The starting design is a nanobody of 124 residues, and it has no well-defined place on its target: the modelling cannot settle how the two fit together. That target is a release factor glutamine methyltransferase N-terminal domain-containing protein from a Verrucomicrobiota bacterium, possibly just one domain of it. Every structure and every change in binding here is computed, and none is confirmed by measurement.

Target sequence: MTMTVLEVLQATTAYFNKRNIENPRLNAEHLLAHVLDQRRIELYLEFERKLSETELAPLRDLVKRRGGSAAGNGRTRRVLEI

Starting nanobody: EVQLVESGGGLVRAGGSLRLSCAASLRSGSIIIILWGWFRQDPGKEREFVAAIMPDGGPQSYPDSVKGRFTISKDNARNAVYLQMNNLKPEDTAVYYCAVIAPGPKSHALSPYWGQGTQVTVSS

This is the structural model for those sequences.
């Protein structure tokens, strides 16, 4: 199953929102832009592009790390476990 | 929900200039526009990216085909974006579309919204 850039961005934003991450959309944008080696604006220019597993695998790890380590923003942190 | 109205298209000779405008009409309540864009399309082809700007003070982006000739700008007070097109060439002839990325009214998921387009024709 493949997801577009926009779908991944929306799903990551929702995850961060559930984890009480500050500025969840901006955080999702920064992580995805980092993984794709693009600027934030470029994510939206190719929003229908489907992401490969090579791109998604590192993103999943970073998303879990950020959502786990920043939950509660100062009291509870999680180290991503493999 | 976002409604977009483009204007400023027309016929111009090569080397000339045009300025396109796009005004967003928002339903009651506040909707955050994430990105403004201009795209263009010839019949039978896919839409081509032309210019984009993020309203939060982020960067602008242009493809090489128009870089240095086209400039996108925004007017937050008017919920509008503009495309200044200079040194126009016959290959710039197309229907130009304004687009935004913004939350949808029901799910709040981000969606693209498109204007109906404005024709630009550049004659030799």
């Amino acid at each position: 199953m493949t997801m577009t850039v926009l779908e991944v961005l929306q799903a990551t934003t929702a995850y961060f929102n559930k984890r009480n991450i500050e500025n969840p959309r901006l955080n999702a944008e920064h992580l995805l832009a980092h993984v794709l080696d693009q600027r934030r604006i470029e994510l939206y220019l190719e929003f229908e592009r489907k992401l490969s597993e090579t791109e998604l695998a590192p993103l999943r790890d970073l998303v879990k790390r950020r959502g786990g380590s920043a939950a509660g923003n100062g009291r509870t942190r999680r180290v991503l476990e493999i | 929900e976002v409604q977009l109205v483009e204007s400023g298209g027309g016929l111009v000779r090569a080397g000339g200039s045009l300025r396109l405008s796009c005004a967003a009409s928002l339903r009651s309540g506040s909707i955050i526009i994430i990105l403004w864009g201009w795209f263009r399309q010839d019949p039978g082809k896919e839409r081509e990216f032309v210019a984009a700007i993020m309203p939060d003070g982020g960067p602008q982006s242009y493809p090489d085909s128009v870089k240095g000739r086209f400039t996108i700008s925004k007017d937050n007070a008017r919920n509008a974006v503009y495309l200044q097109m200079n040194n126009l060439k016959p290959e710039d002839t197309a229907v130009y579309y304004c687009a935004v990325i913004a939350p949808g009214p029901k799910s709040h998921a981000l969606s693209p919204y498109w204007g109906q387009g404005t024709q630009v024709t550049v004659s030799s």

Residues are numbered sequentially along each chain, without an antibody numbering scheme. All mutations are in the nanobody, and each mutant is built on and compared with the template, the best design so far.

Q: How would you characterise the impact of Ala52Trp/Pro59Arg on the bound state?

A: The bound state is predicted to be destabilised. Both mutations lie in CDR2, where a tiny alanine becomes the bulkiest aromatic and a rigid proline becomes a long, positive side chain. Neither mutant nor template docks convincingly, so contacts cannot explain the loss. The starting design remains the template.

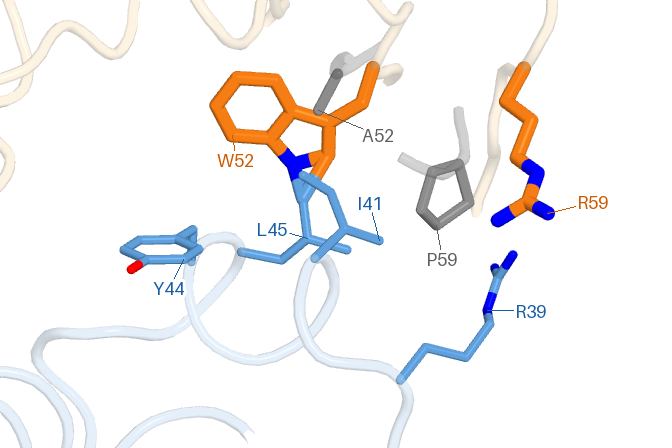
Ala52Trp/Pro59Arg beside the target's Arg39, Ile41, Tyr44 and Leu45, with old side chains gray, new ones orange and target residues blue. Each close-up shows one of several predicted models, with close polar atoms joined by dashes; only those that persist from model to model count as bonds in the text.

Q: Ile32Pro/Leu35Arg: keep or toss, binding-wise?

A: Toss; predicted binding worsens. In CDR1, proline restricts the backbone and removes its hydrogen-bond donor, while arginine puts a charge in place of a greasy side chain. Either could be costly, but with the placement still uncertain we cannot tell which.

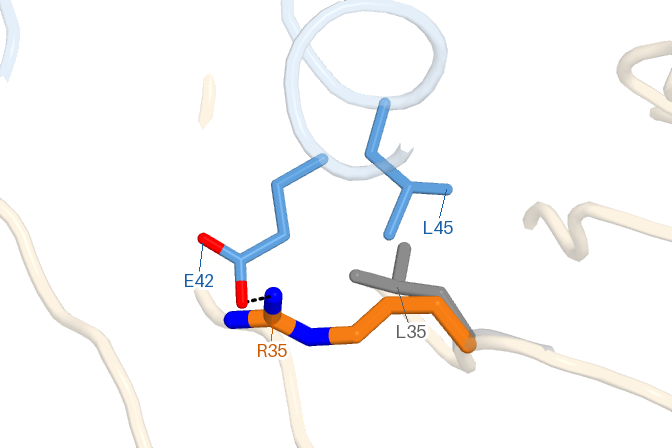
Leu35Arg near the target's Glu42 and Leu45, with the old binder laid onto the new pose.

Q: Quick sanity check on Ile34Asp/Leu110Tyr: gain, loss, or wash?

A: A predicted loss. CDR1 trades a hydrophobic isoleucine for a short acid, and CDR3 trades leucine for a larger ring with a polar tip. No dependable interface emerges to show why this fares worse, and both mutations are dropped.

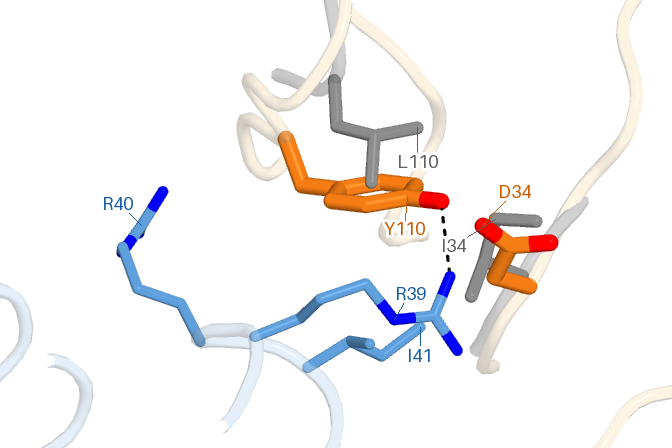
Ile34Asp/Leu110Tyr with the target's Arg39, Arg40 and Ile41, the old binder laid onto the new pose.

Q: Would Ala109Tyr/Leu110Asn be a step backward for this binder?

A: Yes, modelled binding worsens, and the template stays. These CDR3 neighbours become bulkier at 109 and more polar at 110, and the pose remains unresolved. Both mutants that replace the binder's Leu110 have lost ground, which suggests that leucine is useful there, although each carries a second mutation.

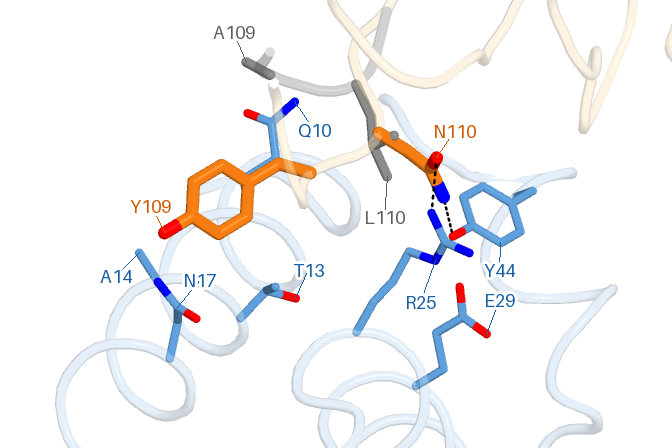
Ala109Tyr/Leu110Asn with the target's Gln10, Thr13, Ala14, Asn17, Arg25, Glu29 and Tyr44.

Q: Is binding to the target diminished in the Leu35Asn/Met54Leu variant?

A: Yes, diminished in the prediction. A polar amide replaces leucine in CDR1, and a branched side chain replaces flexible methionine in CDR2. Making position 35 polar again accompanies a loss, but there are no trustworthy contacts to support that reading. Neither mutation is kept.

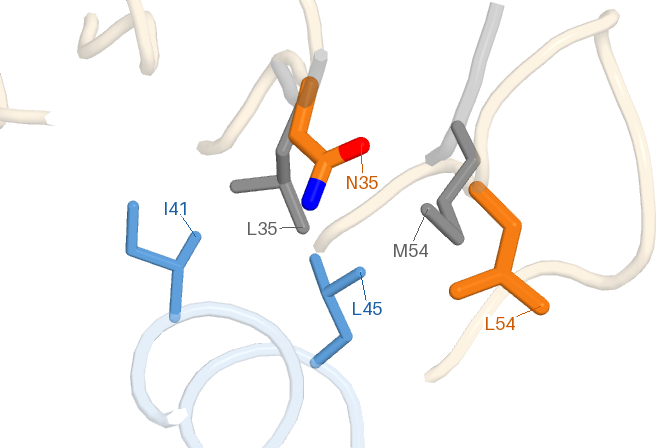
Leu35Asn/Met54Leu near the target's Ile41 and Leu45, with the old binder laid onto the new pose.

Q: What does Ile32Leu do to the bound state?

A: The computed bound state is essentially unaltered. This CDR1 mutation moves a branch while preserving size and hydrophobicity. The new leucine makes no lasting contact with the target, which fits the lack of effect. We stay with the starting design.

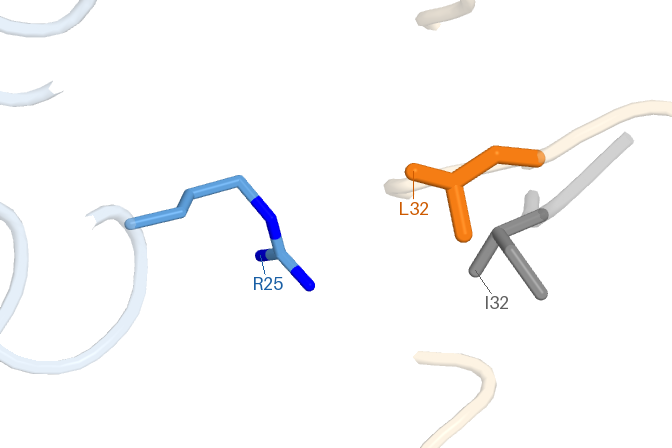
Ile32Leu, shown with the target's Arg25.

Q: Keep or toss Leu35Glu/Ile101Asp, as far as binding goes?

A: Toss; binding is expected to worsen. Hydrophobic residues in CDR1 and CDR3 both become acids, which are costly to shield from water. That is a plausible cause, though the mutant, like the template, finds no reliable position on the target.

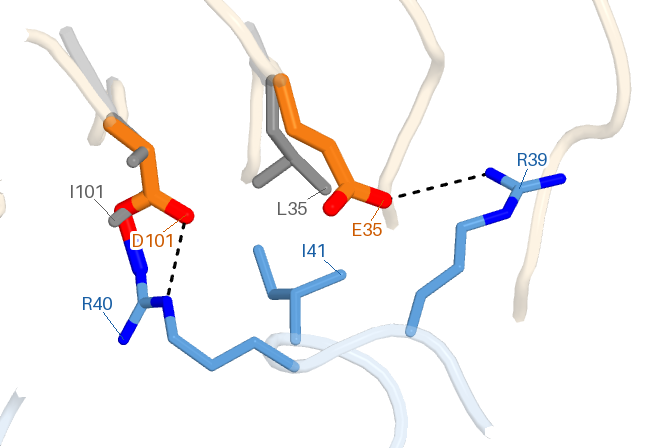
Leu35Glu/Ile101Asp with the target's Arg39, Arg40 and Ile41, the old binder laid onto the new pose.

Q: Is Ile53Leu/Pro59Asn a gain, a loss, or a wash?

A: A loss, by the computation. Within CDR2, one hydrophobic side chain changes shape and a proline gives way to a more flexible, polar residue. The docking is too uncertain to supply a reason, and the template is unchanged.

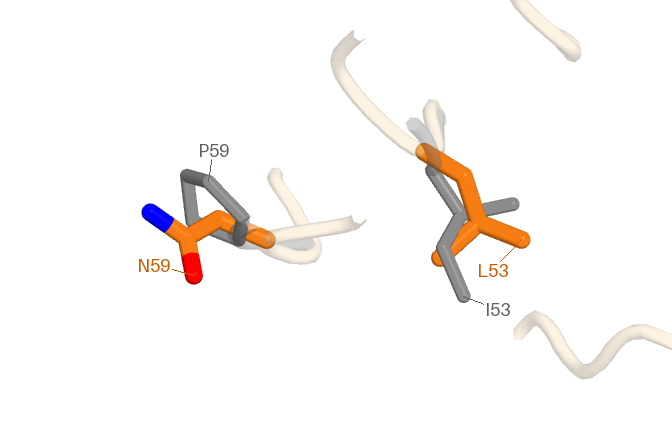
Ile53Leu/Pro59Asn, with the old binder laid onto the new pose and no target residue close enough to be drawn.

Q: Would Gln60Thr/Pro103Met set this binder back?

A: No, it is a predicted step forward, and there is now a pose we can read. The binder's Thr60, in CDR2, forms a backbone hydrogen bond with Arg39 in a target loop. Its Met103, in CDR3, rests against Arg25 on a target helix. Arginine has a hydrocarbon stem beneath its charged tip, which can suit a flexible, nonpolar partner such as methionine. The mutations share the credit, and this mutant becomes the template.

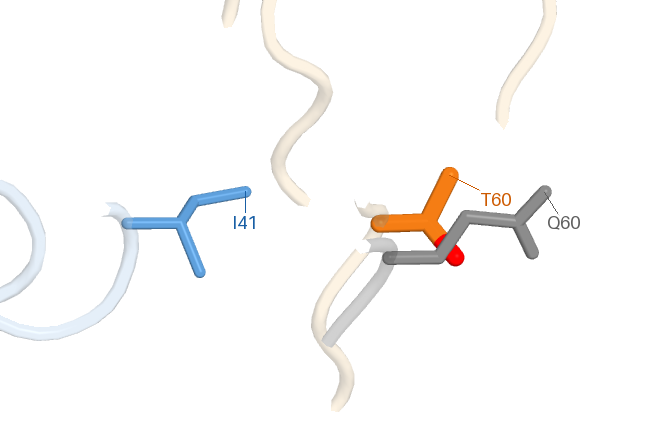
Gln60Thr, shown with the target's Ile41.

Q: Is binding diminished in the Ile101Asp variant?

A: Yes, predicted binding is greatly diminished. In the template, the binder's Ile101 in CDR3 nestles against the target's Tyr44 and Phe47. With aspartate there, the complex no longer holds a definite pose. The likely reason is that a short, charged side chain cannot cover those aromatic rings, and would give up water without gaining a partner. This single mutation pins the loss on position 101, and isoleucine stays.

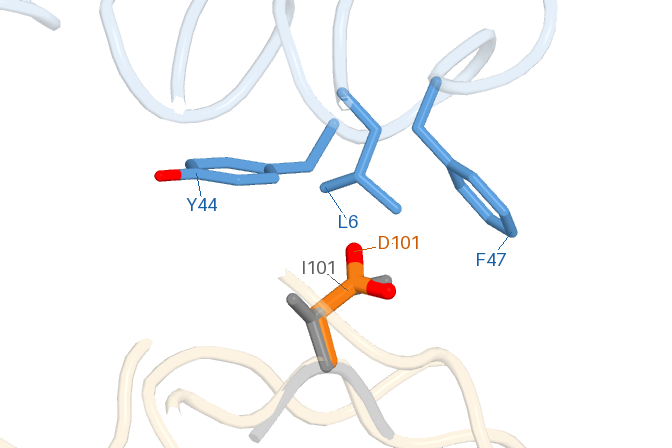
Ile101Asp with the target's Leu6, Tyr44 and Phe47, the variant laid onto the earlier design's pose.

Q: How would you characterise the impact of Ile53Val/Pro112Thr on the bound state?

A: It is destabilised in the model, so both mutations are dropped. Locally, little changes: position 53 in CDR2 only grazes the target's Ile41 either way, and Thr112 in CDR3 lies against the target's Phe47 as proline did.

The losses appear elsewhere. The binder's Pro59 comes away from Ile41, its Thr60 loses the backbone hydrogen bond to Arg39, and its framework Trp114 parts from Phe47. Perhaps the original residues help hold the loops in shape, so that replacing them disturbs contacts they do not make themselves.

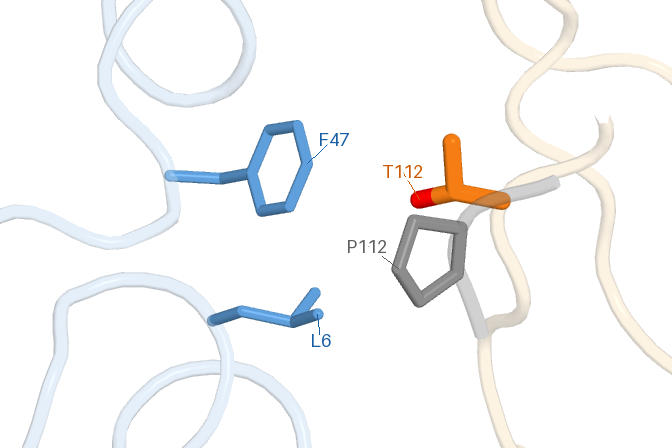
Pro112Thr beside the target's Leu6 and Phe47.

Q: Ala52Asp: keep or toss, binding-wise?

A: Toss; predicted binding worsens sharply. The binder's Ala52 in CDR2 sits against the target's Ile41, and with aspartate the pose becomes unreliable. A carboxylate is both larger than a methyl group and poorly matched to isoleucine. The earlier mutant with tryptophan here also lost ground, albeit with a second mutation, so this spot probably wants something small and nonpolar.

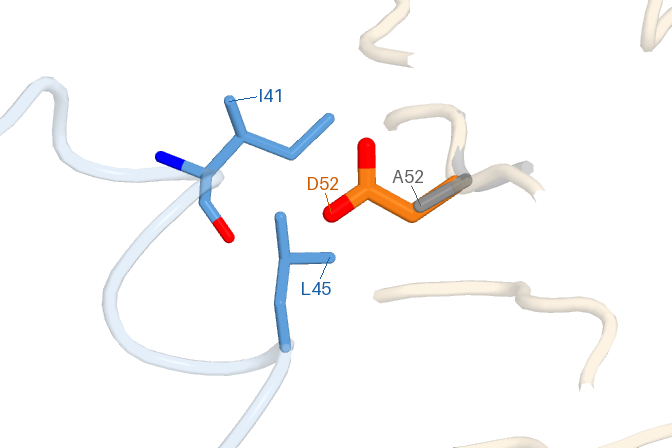
Ala52Asp with the target's Ile41 and Leu45, the variant laid onto the earlier design's pose.

Q: Quick check on His108Leu/Ala109Arg: gain, loss, or wash?

A: A predicted gain, and our new template. In CDR3, His108 lay against the target's helical Thr13 and Asn17 and hydrogen-bonded to Asn17. Leucine gives up that bond but still covers both residues. Next door, Ala109 only brushed the target's Gln10, whereas the longer arginine lies along it.

Better surface contact may outweigh the lost bond, since an exposed hydrogen bond competes with water and can be worth little. We cannot say which mutation matters more.

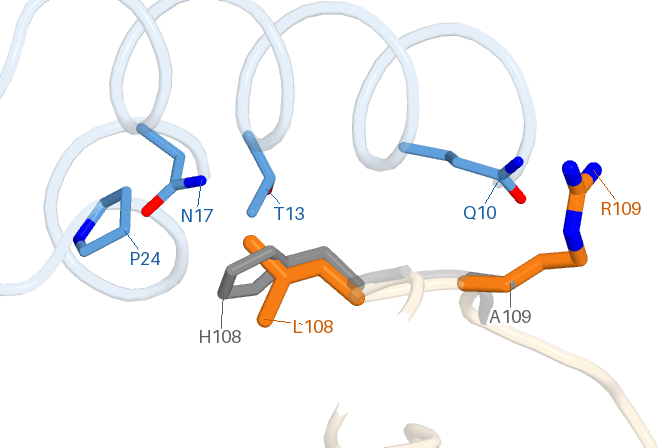
His108Leu/Ala109Arg with the target's Gln10, Thr13, Asn17 and Pro24.

Q: Would Leu35Phe be a step backward?

A: No, it is a large step forward in predicted binding. The binder's Leu35 in CDR1 already touches the target's Ile41 and Tyr44. Phenylalanine keeps these contacts and extends to Leu45 on the same helix. Elsewhere, the binder's Ile101 gains contact with the target's Leu6.

The broader ring appears to fill this hydrophobic patch better and may seat the whole nanobody more snugly. That also fits the poorer mutants carrying arginine, asparagine or glutamate at 35. This time the credit belongs to one mutation, and it joins the template.

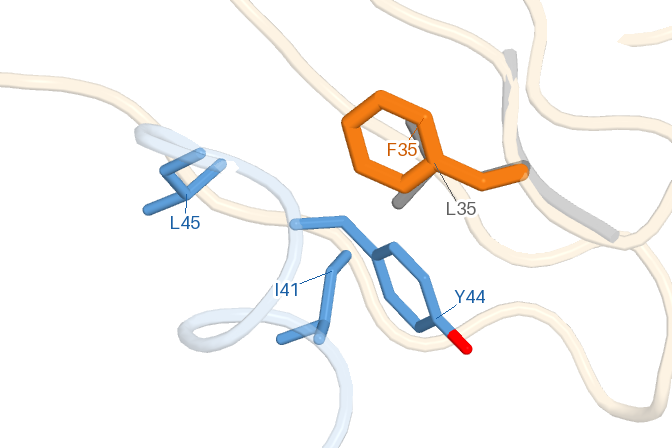
Leu35Phe beside the target's Ile41, Tyr44 and Leu45.

Q: Is binding to the target diminished in the Gly57Ser/Pro59Ser variant?

A: No; it is predicted to be enhanced, and both CDR2 mutations are carried forward. Position 57 has no persistent target contact as glycine or serine. Pro59 only skims the target's Arg39 and Ile41 in the template, while Ser59 hydrogen-bonds to Arg39.

That bond is the most visible explanation, though Ser57 could contribute through loop shape. Polarity alone may not suffice: mutants with arginine or asparagine at 59 fared worse, although on a different template and with other mutations alongside.

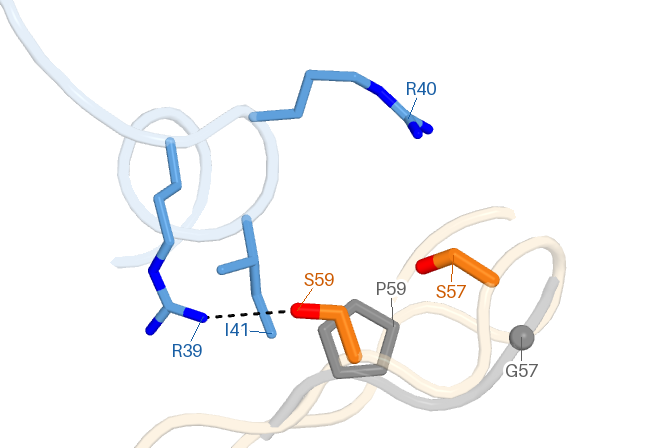
Gly57Ser/Pro59Ser with the target's Arg39, Arg40 and Ile41.

Q: What is the impact of Met54Leu/Lys106Arg on the bound state?

A: The modelled bound state is about the same, so the template stands. The binder's Met54 in CDR2 spans the target's Arg40, Ile41 and Tyr44. Leucine retains Arg40 and Ile41 but misses Tyr44, with no evident net cost. In CDR3, position 106 keeps its positive charge and has no consistent contact with the target before or after.

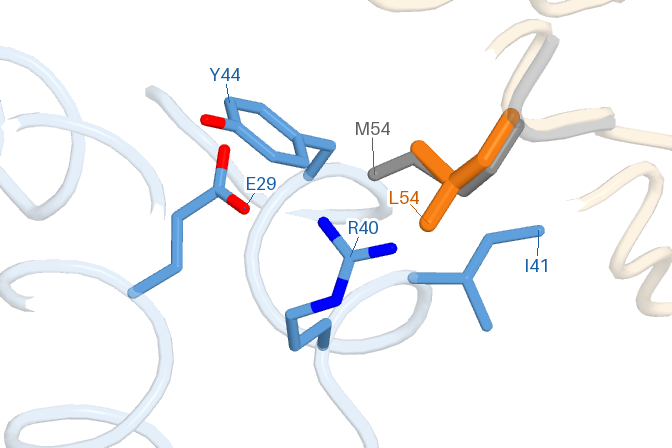
Met54Leu with the target's Glu29, Arg40, Ile41 and Tyr44.

Q: Thr60Gln/Ile101Glu: keep or toss?

A: Toss; computed binding is far worse. In the template, the binder's Thr60 makes its backbone hydrogen bond with the target's Arg39, and its Ile101 touches the target's Leu6, Tyr44 and Phe47. The mutant restores the original glutamine in CDR2, puts an acid into CDR3, and has no credible pose. Since aspartate alone at 101 was so damaging, glutamate is the main suspect, but the reversal at 60 may add to the loss.

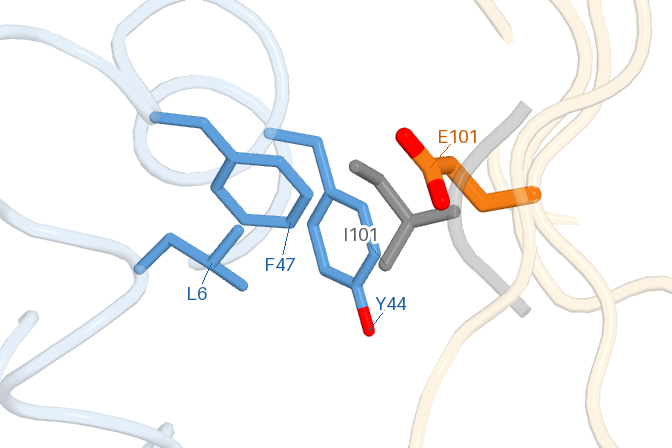
Ile101Glu beside the target's Leu6, Tyr44 and Phe47.

The best design overall is therefore the template carrying Leu35Phe/Gly57Ser/Pro59Ser/Gln60Thr/Pro103Met/His108Leu/Ala109Arg. Its predicted binding is far better than that of the starting design, and its interface is modelled with confidence.

Final nanobody: EVQLVESGGGLVRAGGSLRLSCAASLRSGSIIIIFWGWFRQDPGKEREFVAAIMPDSGSTSYPDSVKGRFTISKDNARNAVYLQMNNLKPEDTAVYYCAVIAMGPKSLRLSPYWGQGTQVTVSS

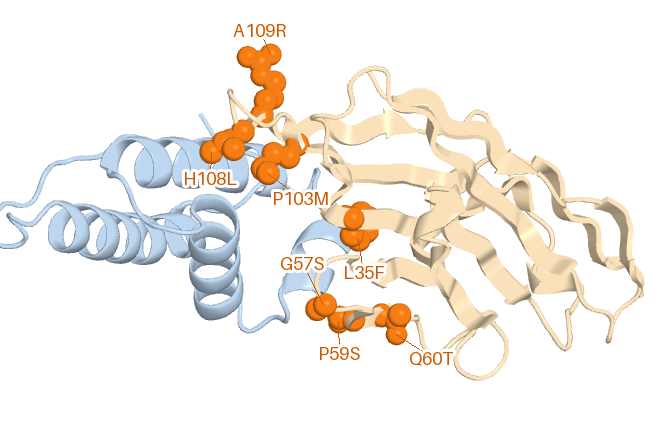
The whole final complex, with the target pale blue, the binder pale orange and side chains that differ from the start as orange spheres.

So what does this target want from a binder? Above all, the predictions favor hydrophobic cover for the target's Ile41, Tyr44, Leu45, Phe47 and Leu6. The nanobody supplies it with an aromatic Phe35, an aliphatic Ile101 and a small Ala52, along with Met54, where leucine appears tolerable. Its framework residues Phe49 and Trp114 meet Leu45 and Phe47 respectively, Pro112 touches Leu6 and Phe47, and Ser61 lies against Ile41.

Around that core, the models favor nonpolar side chains laid along the target's helices. The binder's Ile34 meets Arg25 and Tyr44, its Met103 meets Arg25, and its Leu108 covers Thr13 and Asn17. Its Leu110 rests on Leu6, Leu9 and Gln10, with a backbone hydrogen bond to Gln10. Arg109 is retained, although its contact with Gln10 is not evident in the final interface.

Polar partners are favored at the target's Arg39 and Arg40. The binder's Ser59 and Thr60 hydrogen-bond to Arg39, the latter through a backbone bond, and its Asp56 forms a salt bridge with Arg40. An acid thus seems welcome where it has a charge to meet. The predictions argue most strongly against acids at binder positions 52 and 101. More tentatively, they argue against polar residues at 35, bulk at 52, replacing Leu110, and changing Ile53 and Pro112 together.